Mutating a minibinder against YcfA

The target is YcfA, a predicted bacterial RNA-binding protein of the HicA-like mRNA interferase family, with a dsRBD-like fold. Its sequence, which may cover just one domain, is: MRLPHEDTCPYRWDTMPDMKVKEFISLLERDGWIQVRQKGSHRQFRHPTKPGTVTVAGKPSADIPPGTLASALKQAGLTLGE

The starting design is a helical minibinder of 94 residues: SEEALHEQYLAELKHALAGKVSDETIENALAELAEKYVPRYLELLAAPEDTDEGDKLDEQMKDDLINRFGFSDDNADKFLQYFHGMIAVLAAQQ

Folding the sequences together gives this model.
């Protein structure tokens, strides 16, 4: 993870940006992640060259909890501001 | 670990629901509902086919939050939002 510092990227809610589920899905799609399955509100994405499956859950208008956003970005190999 | 993740989401829930749901209620709901629902959600996400069973699990869990733990509709939705996040992280660790 290319976040600036371990001491400047805690999992605390006051340091993660607000992001809606729909905004995160758009960010995944722009990076090349493709939805491959859906189980109700749980959408599963895969990438042609990146490993793993990223699960995004919830209504498109819902905020993503801060720990969830941090983990999902790491799993997707993404950083905010790049 | 599952224990570290549980404590993380417990802390996040207590913050998100501060003044709306008591800490004790959040603690009890997360402990009981994780035991009941985490295995079912993980099994669902591991299955290869699309299904609407996720919506049925969500409805069952929301009913528990409201009827067993006294959550309002909005507070139950907030709890579910965090619970789904915890499931997504657990699924990534499989």
């Amino acid at each position: 993870m290319r976040l600036p510092h371990e001491d400047t990227c805690p999992y605390r809610w006051d340091t993660m940006p607000d992001m809606k589920v729909k905004e995160f899905i758009s960010l995944l799609e722009r990076d090349g992640w493709i939805q491959v399955r859906q189980k109700g509100s749980h959408r599963q994405f895969r990438h042609p060259t990146k490993p793993g499956t990223v699960t995004v859950a919830g209504k498109p208008s819902a905020d993503i909890p801060p720990g969830t956003l941090a983990s999902a970005l790491k799993q997707a190999g993404l950083t905010l501001g790049e | 670990s599952e224990e570290a993740l549980h404590e993380q989401y417990l802390a996040e829930l207590k913050h998100a629901l501060a003044g709306k749901v008591s800490d004790e209620t959040i603690e009890n709901a997360l402990a009981e509902l994780a035991e009941k629902y985490v295995p079912r959600y993980l099994e669902l996400l591991a299955a290869p086919e699309d299904t609407d069973e996720g919506d049925k699990l969500d409805e069952q869990m929301k009913d528990d939050l409201i009827n067993r733990f006294g959550f309002s509709d909005d507070n139950a939705d907030k709890f579910l939002q965090y619970f789904h996040g915890m499931i997504a992280v657990l699924a990534a660790q499989q």

The site spans strands, loops and helices of the target. One part runs from Arg37 through Lys39, Gly40, Ser41 and His42 to Gln44, with Thr55 and Ala57 nearby. Another follows the loop from Ala62 to Pro65 into a helix bearing Pro66, Gly67, Thr68, Ser71 and Gln75, and Trp13 also takes part. Every structure and binding effect described here is a computational prediction, not a measurement. Each step mutates the best design so far, called the template.

Step 1 makes Q81I and Y82L in helix 4 of the binder. Gln81 lies against target Ala62 and Pro65 and hydrogen-bonds to the backbone of Asp63, while binder Tyr82 covers target Pro65 and Pro66. Next to the template, this variant is predicted to bind worse. Both new side chains touch only Pro65, and binder Glu12 loses its hold on target Pro66 and Gly67. The proline-rich turn may prefer an amide and an aromatic ring to aliphatic groups, though the two mutations cannot be judged separately.

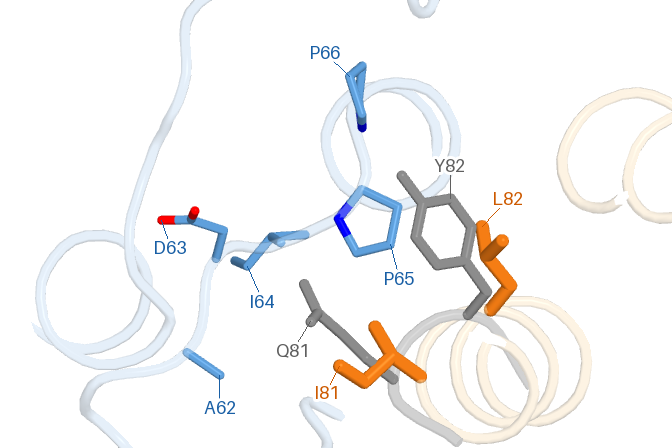
Q81I and Y82L beside target Ala62 through Pro66, with old side chains in gray, new ones in orange and target residues in blue. The close-ups each come from a single predicted structure, whose polar contacts are dashed; the discussion ignores those that don't recur across predictions.

Step 2 combines L45E in helix 2 with A47G in the following loop. Binder Leu45 rests on target His42 and Thr55, and its backbone hydrogen-bonds to Lys39 and Gln44. The backbone of binder Ala47 also bonds to Lys39. With this pair, the binder is expected to hold the target more loosely. Gly47 keeps its bond, and Glu45 bonds to His42 but leaves Thr55 and Gln44. Partly burying a charge may be costly, and glycine may slacken the loop.

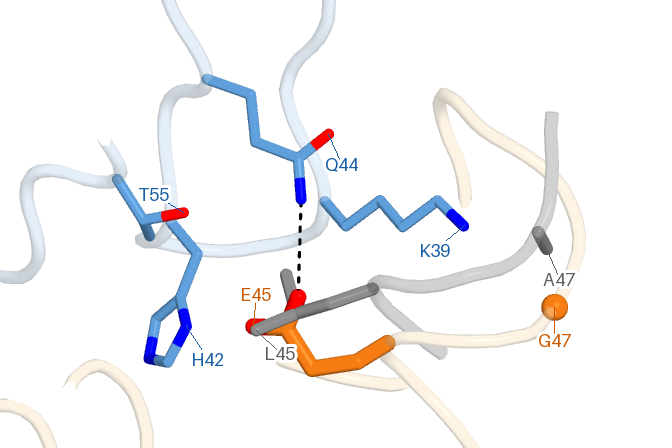
L45E and A47G near target Lys39, His42, Gln44 and Thr55.

Step 3 pairs L45S, at the same leucine, with G54T in helix 3, where Gly54 only grazes target Lys39 and Gly40. Grafting these onto the template loosens its predicted grip. Ser45 hydrogen-bonds to target Gln44, and Thr54 to the backbone of Lys39 and Gly40. However, the leucine's packing is gone, as is a bond from binder Asp58 to target Ser41. The added polar contacts apparently do not repay those losses.

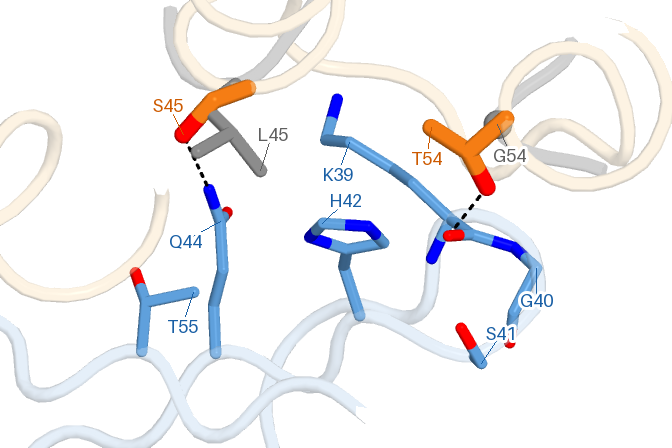
L45S and G54T with target Lys39 through His42, Gln44 and Thr55.

Step 4 makes L45A alone, shortening the side chain that lies on target His42 and Thr55. Compared with the template, the variant is predicted to bind far worse. Ala45 merely brushes target Gln44, its backbone bonds disappear, and binder Thr51 loses a backbone bond to target Gln38. The leucine's bulk probably both fills this patch and seats the surrounding backbone.

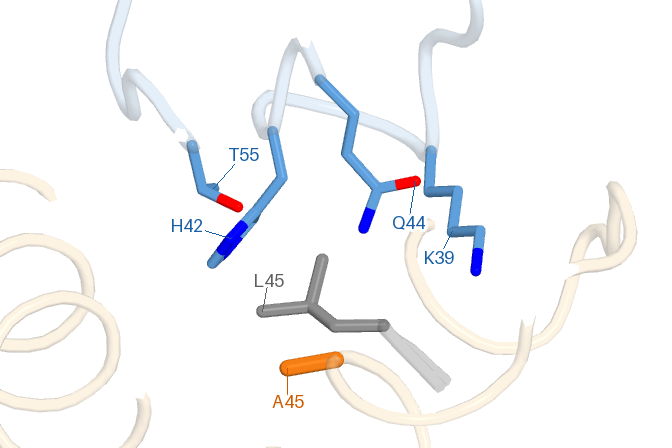
L45A facing target Lys39, His42, Gln44 and Thr55.

Step 5 moves one residue back with L44P. Binder Leu44 leans on target Lys39 and hydrogen-bonds to it through the backbone. With proline here, the modelled binding is looser. Pro44 retains the bond but not the packing, and its neighbour Leu45 loses its own bond to Lys39. The rigid ring may distort the end of helix 2.

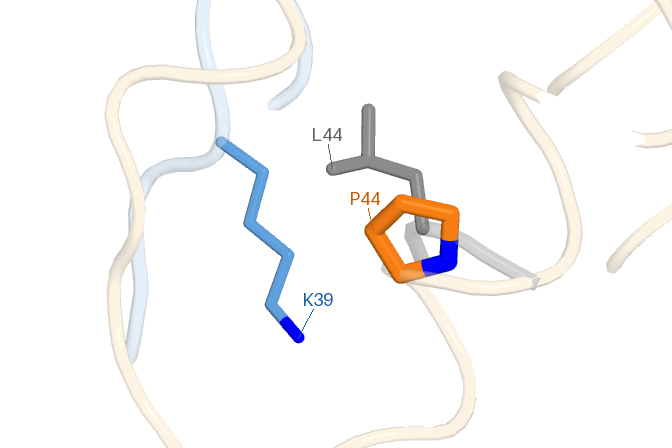
L44P next to target Lys39.

Step 6 makes Q8A in helix 1, where Gln8 sits against target Tyr11. Grafting it onto the template leaves the predicted grip about the same. Ala8 has only a glancing contact with target Leu3, so the Tyr11 contact seems to contribute little. The starting design remains the template.

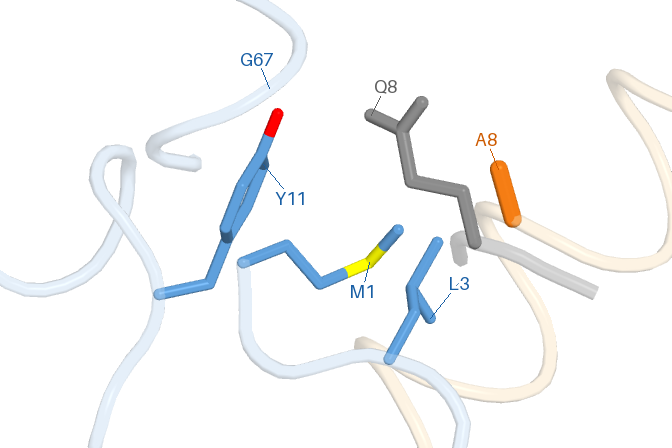
Q8A with target Met1, Leu3, Tyr11 and Gly67.

Step 7 makes R68K in helix 3. Binder Arg68 has no lasting contact with the target. Next to the template, this variant is predicted to bind better, and R68K is carried forward. Lys68 makes no lasting contact either. Elsewhere, binder Glu49 gains a backbone bond to target Lys39, and binder Asp58 and His84 gain bonds to target Ser41, while binder Leu45 and Thr51 lose some contacts. Any effect is presumably indirect, and the contacts do not show how it arises.

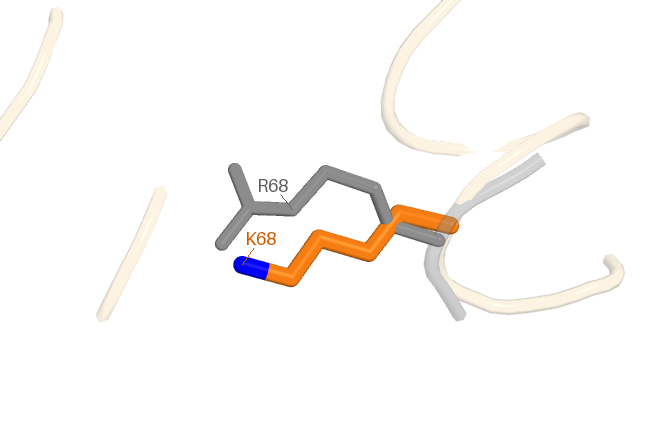
R68K on the binder, with no target residue close enough to draw.

Step 8 introduces L44Y and D58W. Binder Leu44 contacts target Lys39, and binder Asp58 hydrogen-bonds to the backbone of target Ser41. For this pair, the prediction is much looser binding. The variant cannot be placed reliably on the target, so its contacts are unknown. Two large aromatic groups may crowd the stretch from Lys39 to Ser41, but either mutation could be responsible.

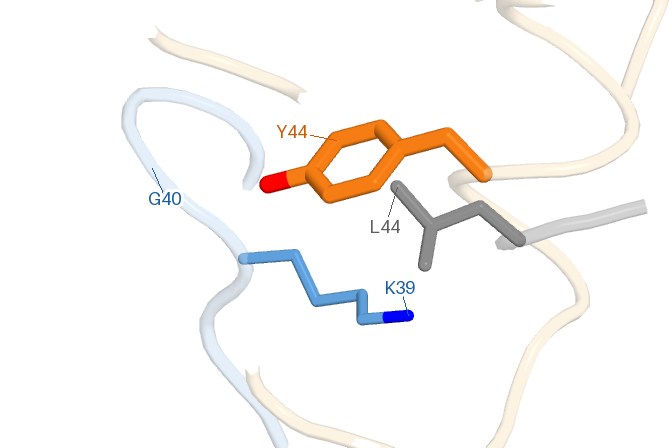
L44Y near target Lys39 and Gly40.

Step 9 makes A47S at the loop alanine whose backbone bonds to target Lys39. Adding it to the template greatly loosens the computed grip. Ser47 keeps that bond, but the bonds to target Lys39 and Ser41 gained in step 7 vanish, while some earlier contacts return. The hydroxyl may favor another loop shape, although these shifts hardly explain so large an effect.

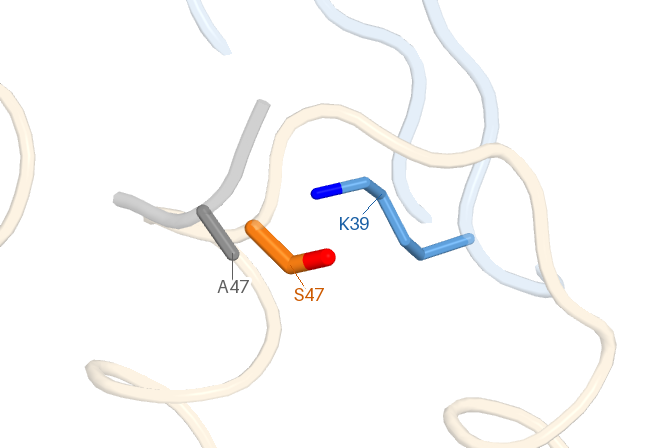
A47S beside target Lys39.

Step 10 combines G54Y with A88L. Binder Gly54 scarcely reaches target Lys39 and Gly40, and Ala88 in helix 4 sits on target Thr55. Relative to the template, the variant is expected to bind worse. Leu88 still meets Thr55, and Tyr54 packs against and bonds to target His42, but binder Tyr41 and Leu45 no longer pack there. The new ring may displace better partners, though the added bulk at position 88 could also matter.

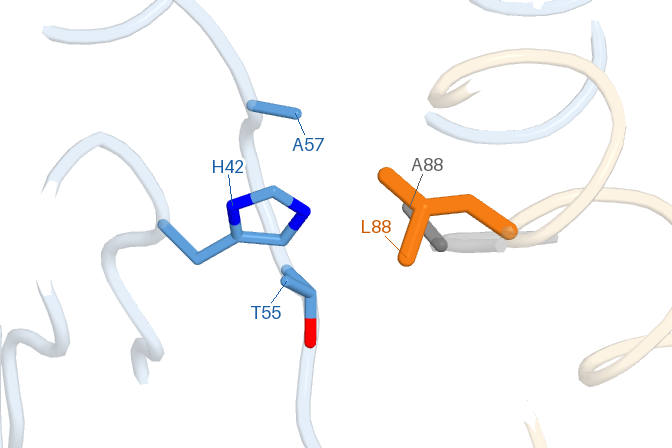
A88L with target His42, Thr55 and Ala57.

Step 11 makes H84Y and I87H in helix 4. Binder His84 hydrogen-bonds to target Ser41 and His42 and lies against His42 and Ala57, while binder Ile87 also touches His42. With these mutations, predicted binding is far looser. Tyr84 keeps the packing without the bonds, His87 hardly reaches His42, and binder Tyr9 loses its bonds to target Thr68. A larger ring alongside a more polar neighbour may fit poorly here and shift the whole binder.

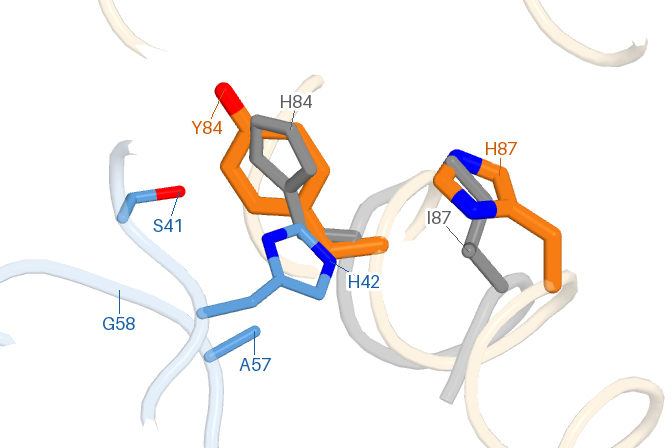
H84Y and I87H opposite target Ser41, His42, Ala57 and Gly58.

Step 12 makes D58A at the aspartate that bonds to the backbone of target Ser41. Grafting it onto the template weakens the predicted grip. Ala58 has no steady partner, and binder His84 loses its bonds to target Ser41 and His42. A carboxylate is a good acceptor for an exposed backbone amide, so Asp58 probably helps anchor this target loop.

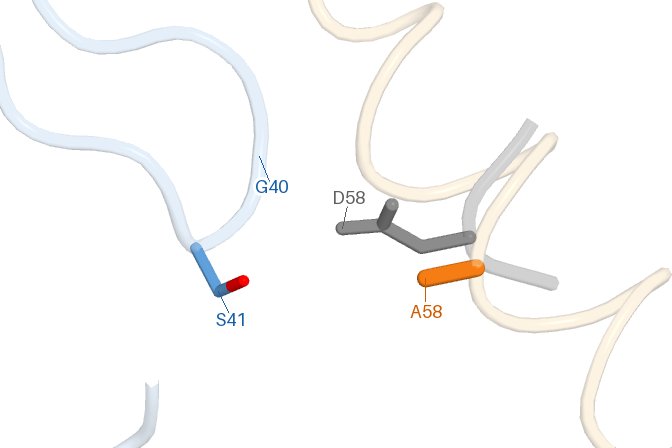
D58A near target Gly40 and Ser41.

Step 13 pairs E49D in the loop with V89N in helix 4. Binder Glu49 bonds through its backbone to target Lys39, and binder Val89 rests on target Ser71. Next to the template, the variant is predicted to bind better, and both mutations are kept. Asp49 preserves the backbone bond, while Asn89 keeps the packing and adds a hydrogen bond to Ser71. An amide plausibly suits that hydroxyl, but this step alone cannot divide the credit.

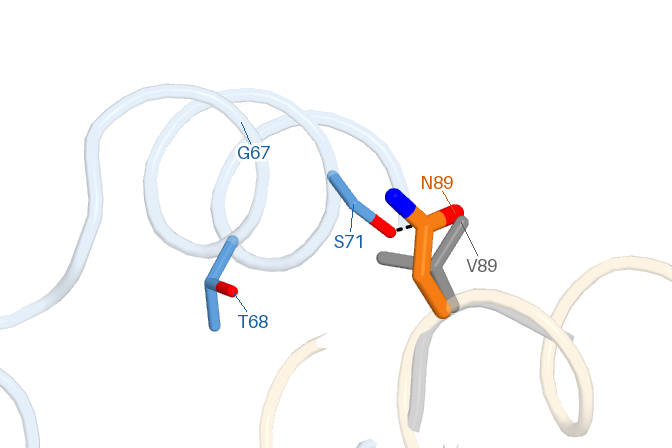
V89N beside target Gly67, Thr68 and Ser71.

Step 14 makes N89E and A92E. Binder Asn89 bonds to target Ser71, and binder Ala92 touches target Gln75. With the two glutamates, the binder is expected to hold more loosely. Both positions keep their contacts, though binder Asp58 and His84 rearrange around target Ser41. The local contacts offer no clear cause; like charges a helical turn apart may be unfavorable.

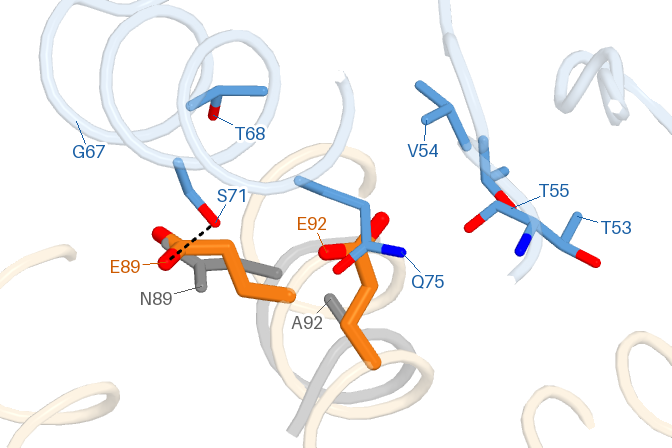
N89E and A92E with target Thr55, Thr68, Ser71 and Gln75.

Step 15 makes Y9K in helix 1. Binder Tyr9 hydrogen-bonds to both the backbone and the side chain of target Thr68. Placing this mutation on the template sharply loosens the modelled grip. Lys9 lies against target Gly67 and makes neither bond. The rigid ring likely positions its hydroxyl in a way that a flexible, charged chain cannot imitate.

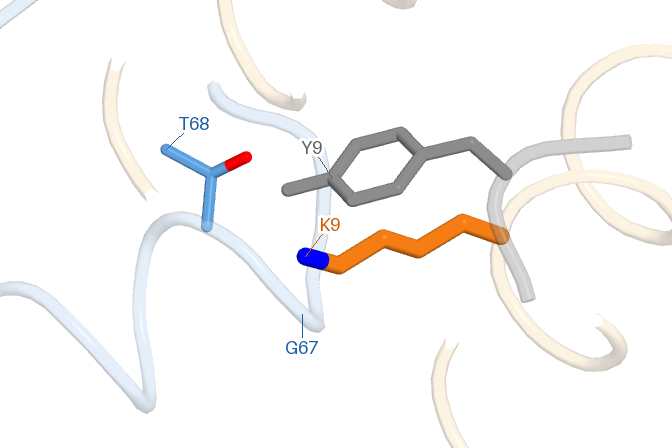
Y9K facing target Gly67 and Thr68.

Step 16 makes N89V, returning valine to the position that bonds to target Ser71 while leaving binder Asp49 in place. Against the template, this variant is predicted to bind worse. Val89 still touches Ser71 but cannot hydrogen-bond through its side chain, and no other contact changes. This isolates a benefit from Asn89, most likely that bond.

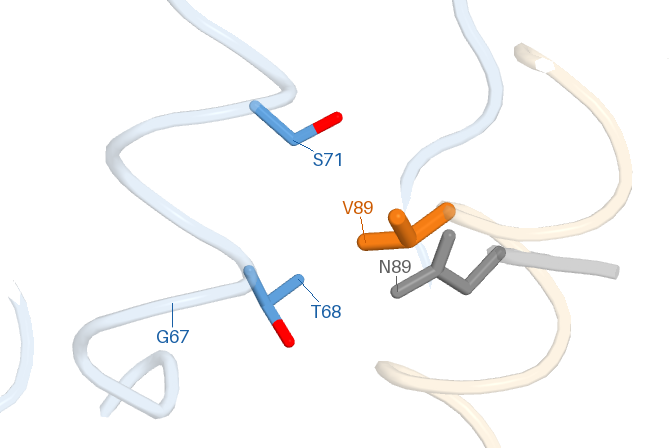
N89V near target Gly67, Thr68 and Ser71.

Step 17 makes E12H in helix 1. Binder Glu12 lies on target Pro66 and bonds to the backbone of Gly67. With histidine here, the computed binding is much looser. His12 gives up both contacts and rests on target Trp13 instead. Pro66 and Gly67 begin a helix, where free backbone amides welcome a negative charge, so the glutamate probably acts as a cap.

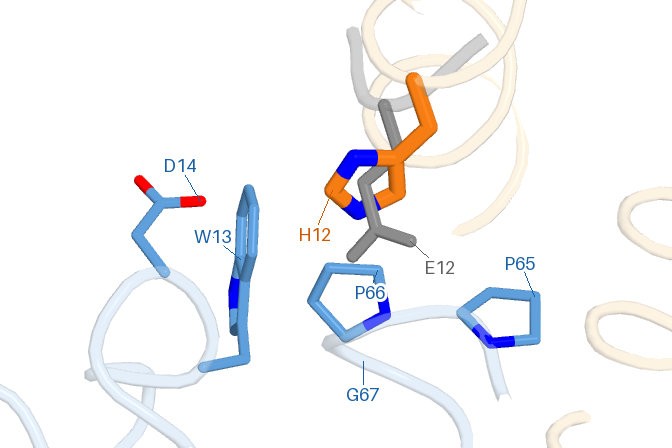
E12H among target Trp13, Asp14, Pro65, Pro66 and Gly67.

Step 18 makes H84A. In the current template, binder His84 presses against target Ser41 and His42, and its backbone bonds to His42. Grafting H84A onto the template improves its predicted grip, and the mutation is kept. Ala84 retains the backbone bond. Binder Tyr41 now bonds to target His42, binder Leu45 regains target Thr55, and binder Gln81 bonds to the backbone of target Lys59, although binder Asp58 loses its bond to the Ser41 side chain. A small residue may let its neighbours settle closer, consistent with the poor showing of the Tyr84 double mutant.

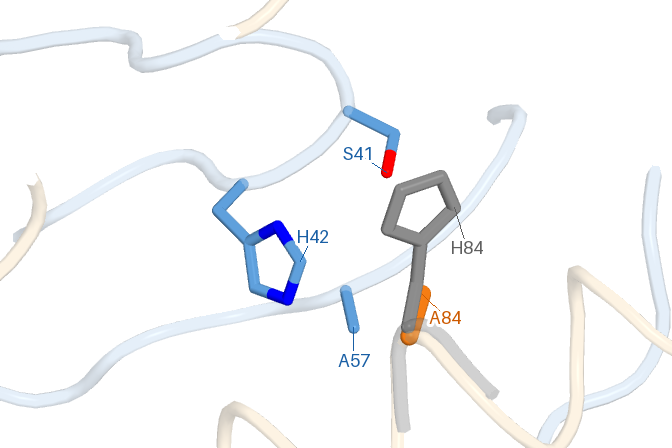
H84A opposite target Ser41, His42 and Ala57.

Step 19 makes H15I in helix 1, where His15 packs against and hydrogen-bonds to target Trp13. Next to the template, the variant is predicted to bind about equally well, and it is not adopted. Ile15 has no persistent target contact, which suggests that the histidine's interaction with Trp13 adds little.

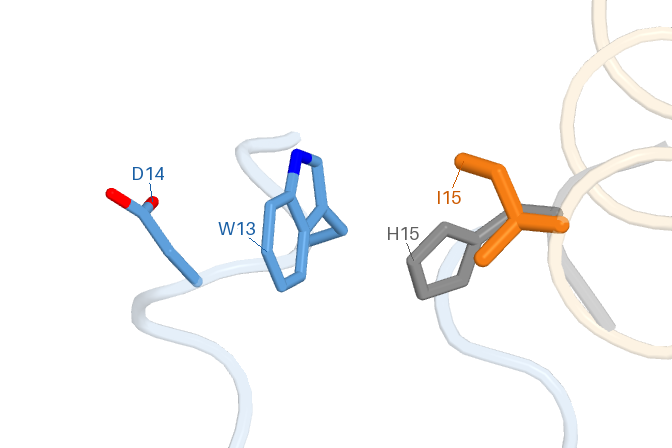
H15I beside target Trp13 and Asp14.

The best design overall comes from step 18 and carries E49D, R68K, H84A and V89N. It is predicted to bind far better than the starting design, and its interface is modelled with confidence. Its sequence is: SEEALHEQYLAELKHALAGKVSDETIENALAELAEKYVPRYLELLAAPDDTDEGDKLDEQMKDDLINKFGFSDDNADKFLQYFAGMIANLAAQQ

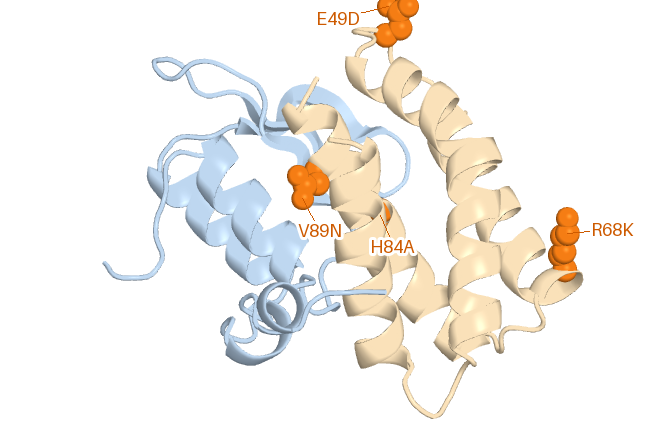
The final complex, with the target in pale blue, the binder in pale orange and the side chains changed from the start as orange spheres.

The predictions favor a binder that holds both parts of this site. At the target helix beginning with Pro66, they favor a carboxylate at binder position 12 for the Gly67 backbone, a tyrosine at 9 for Thr68, and a neutral amide at 89 for Ser71. Binder Gln81 and Tyr82, tested only together, suit the loop around target Pro65 better than aliphatic replacements do.

Around target His42 and Thr55, they favor a sizeable nonpolar residue at binder position 45 and a small one at 84, with Asp58 reaching the backbone of target Ser41. Target Lys39 is held largely by the binder's backbone, where Leu44 and Ala47 are best left alone. Binder positions 8 and 15 tolerate the substitutions tried, the benefit of Lys68 remains unexplained, and Asp49 is never tested by itself.

The predictions argue against shrinking binder Leu45, replacing the hydrogen-bonding groups at 9, 12, 58 or 89, and placing proline at 44 or serine at 47. Paired mutations also caution against polar residues at 45, glutamates at both 89 and 92, and new aromatic bulk beside target Lys39 through His42. On this surface, an added hydrogen bond appears most useful when the existing packing stays intact.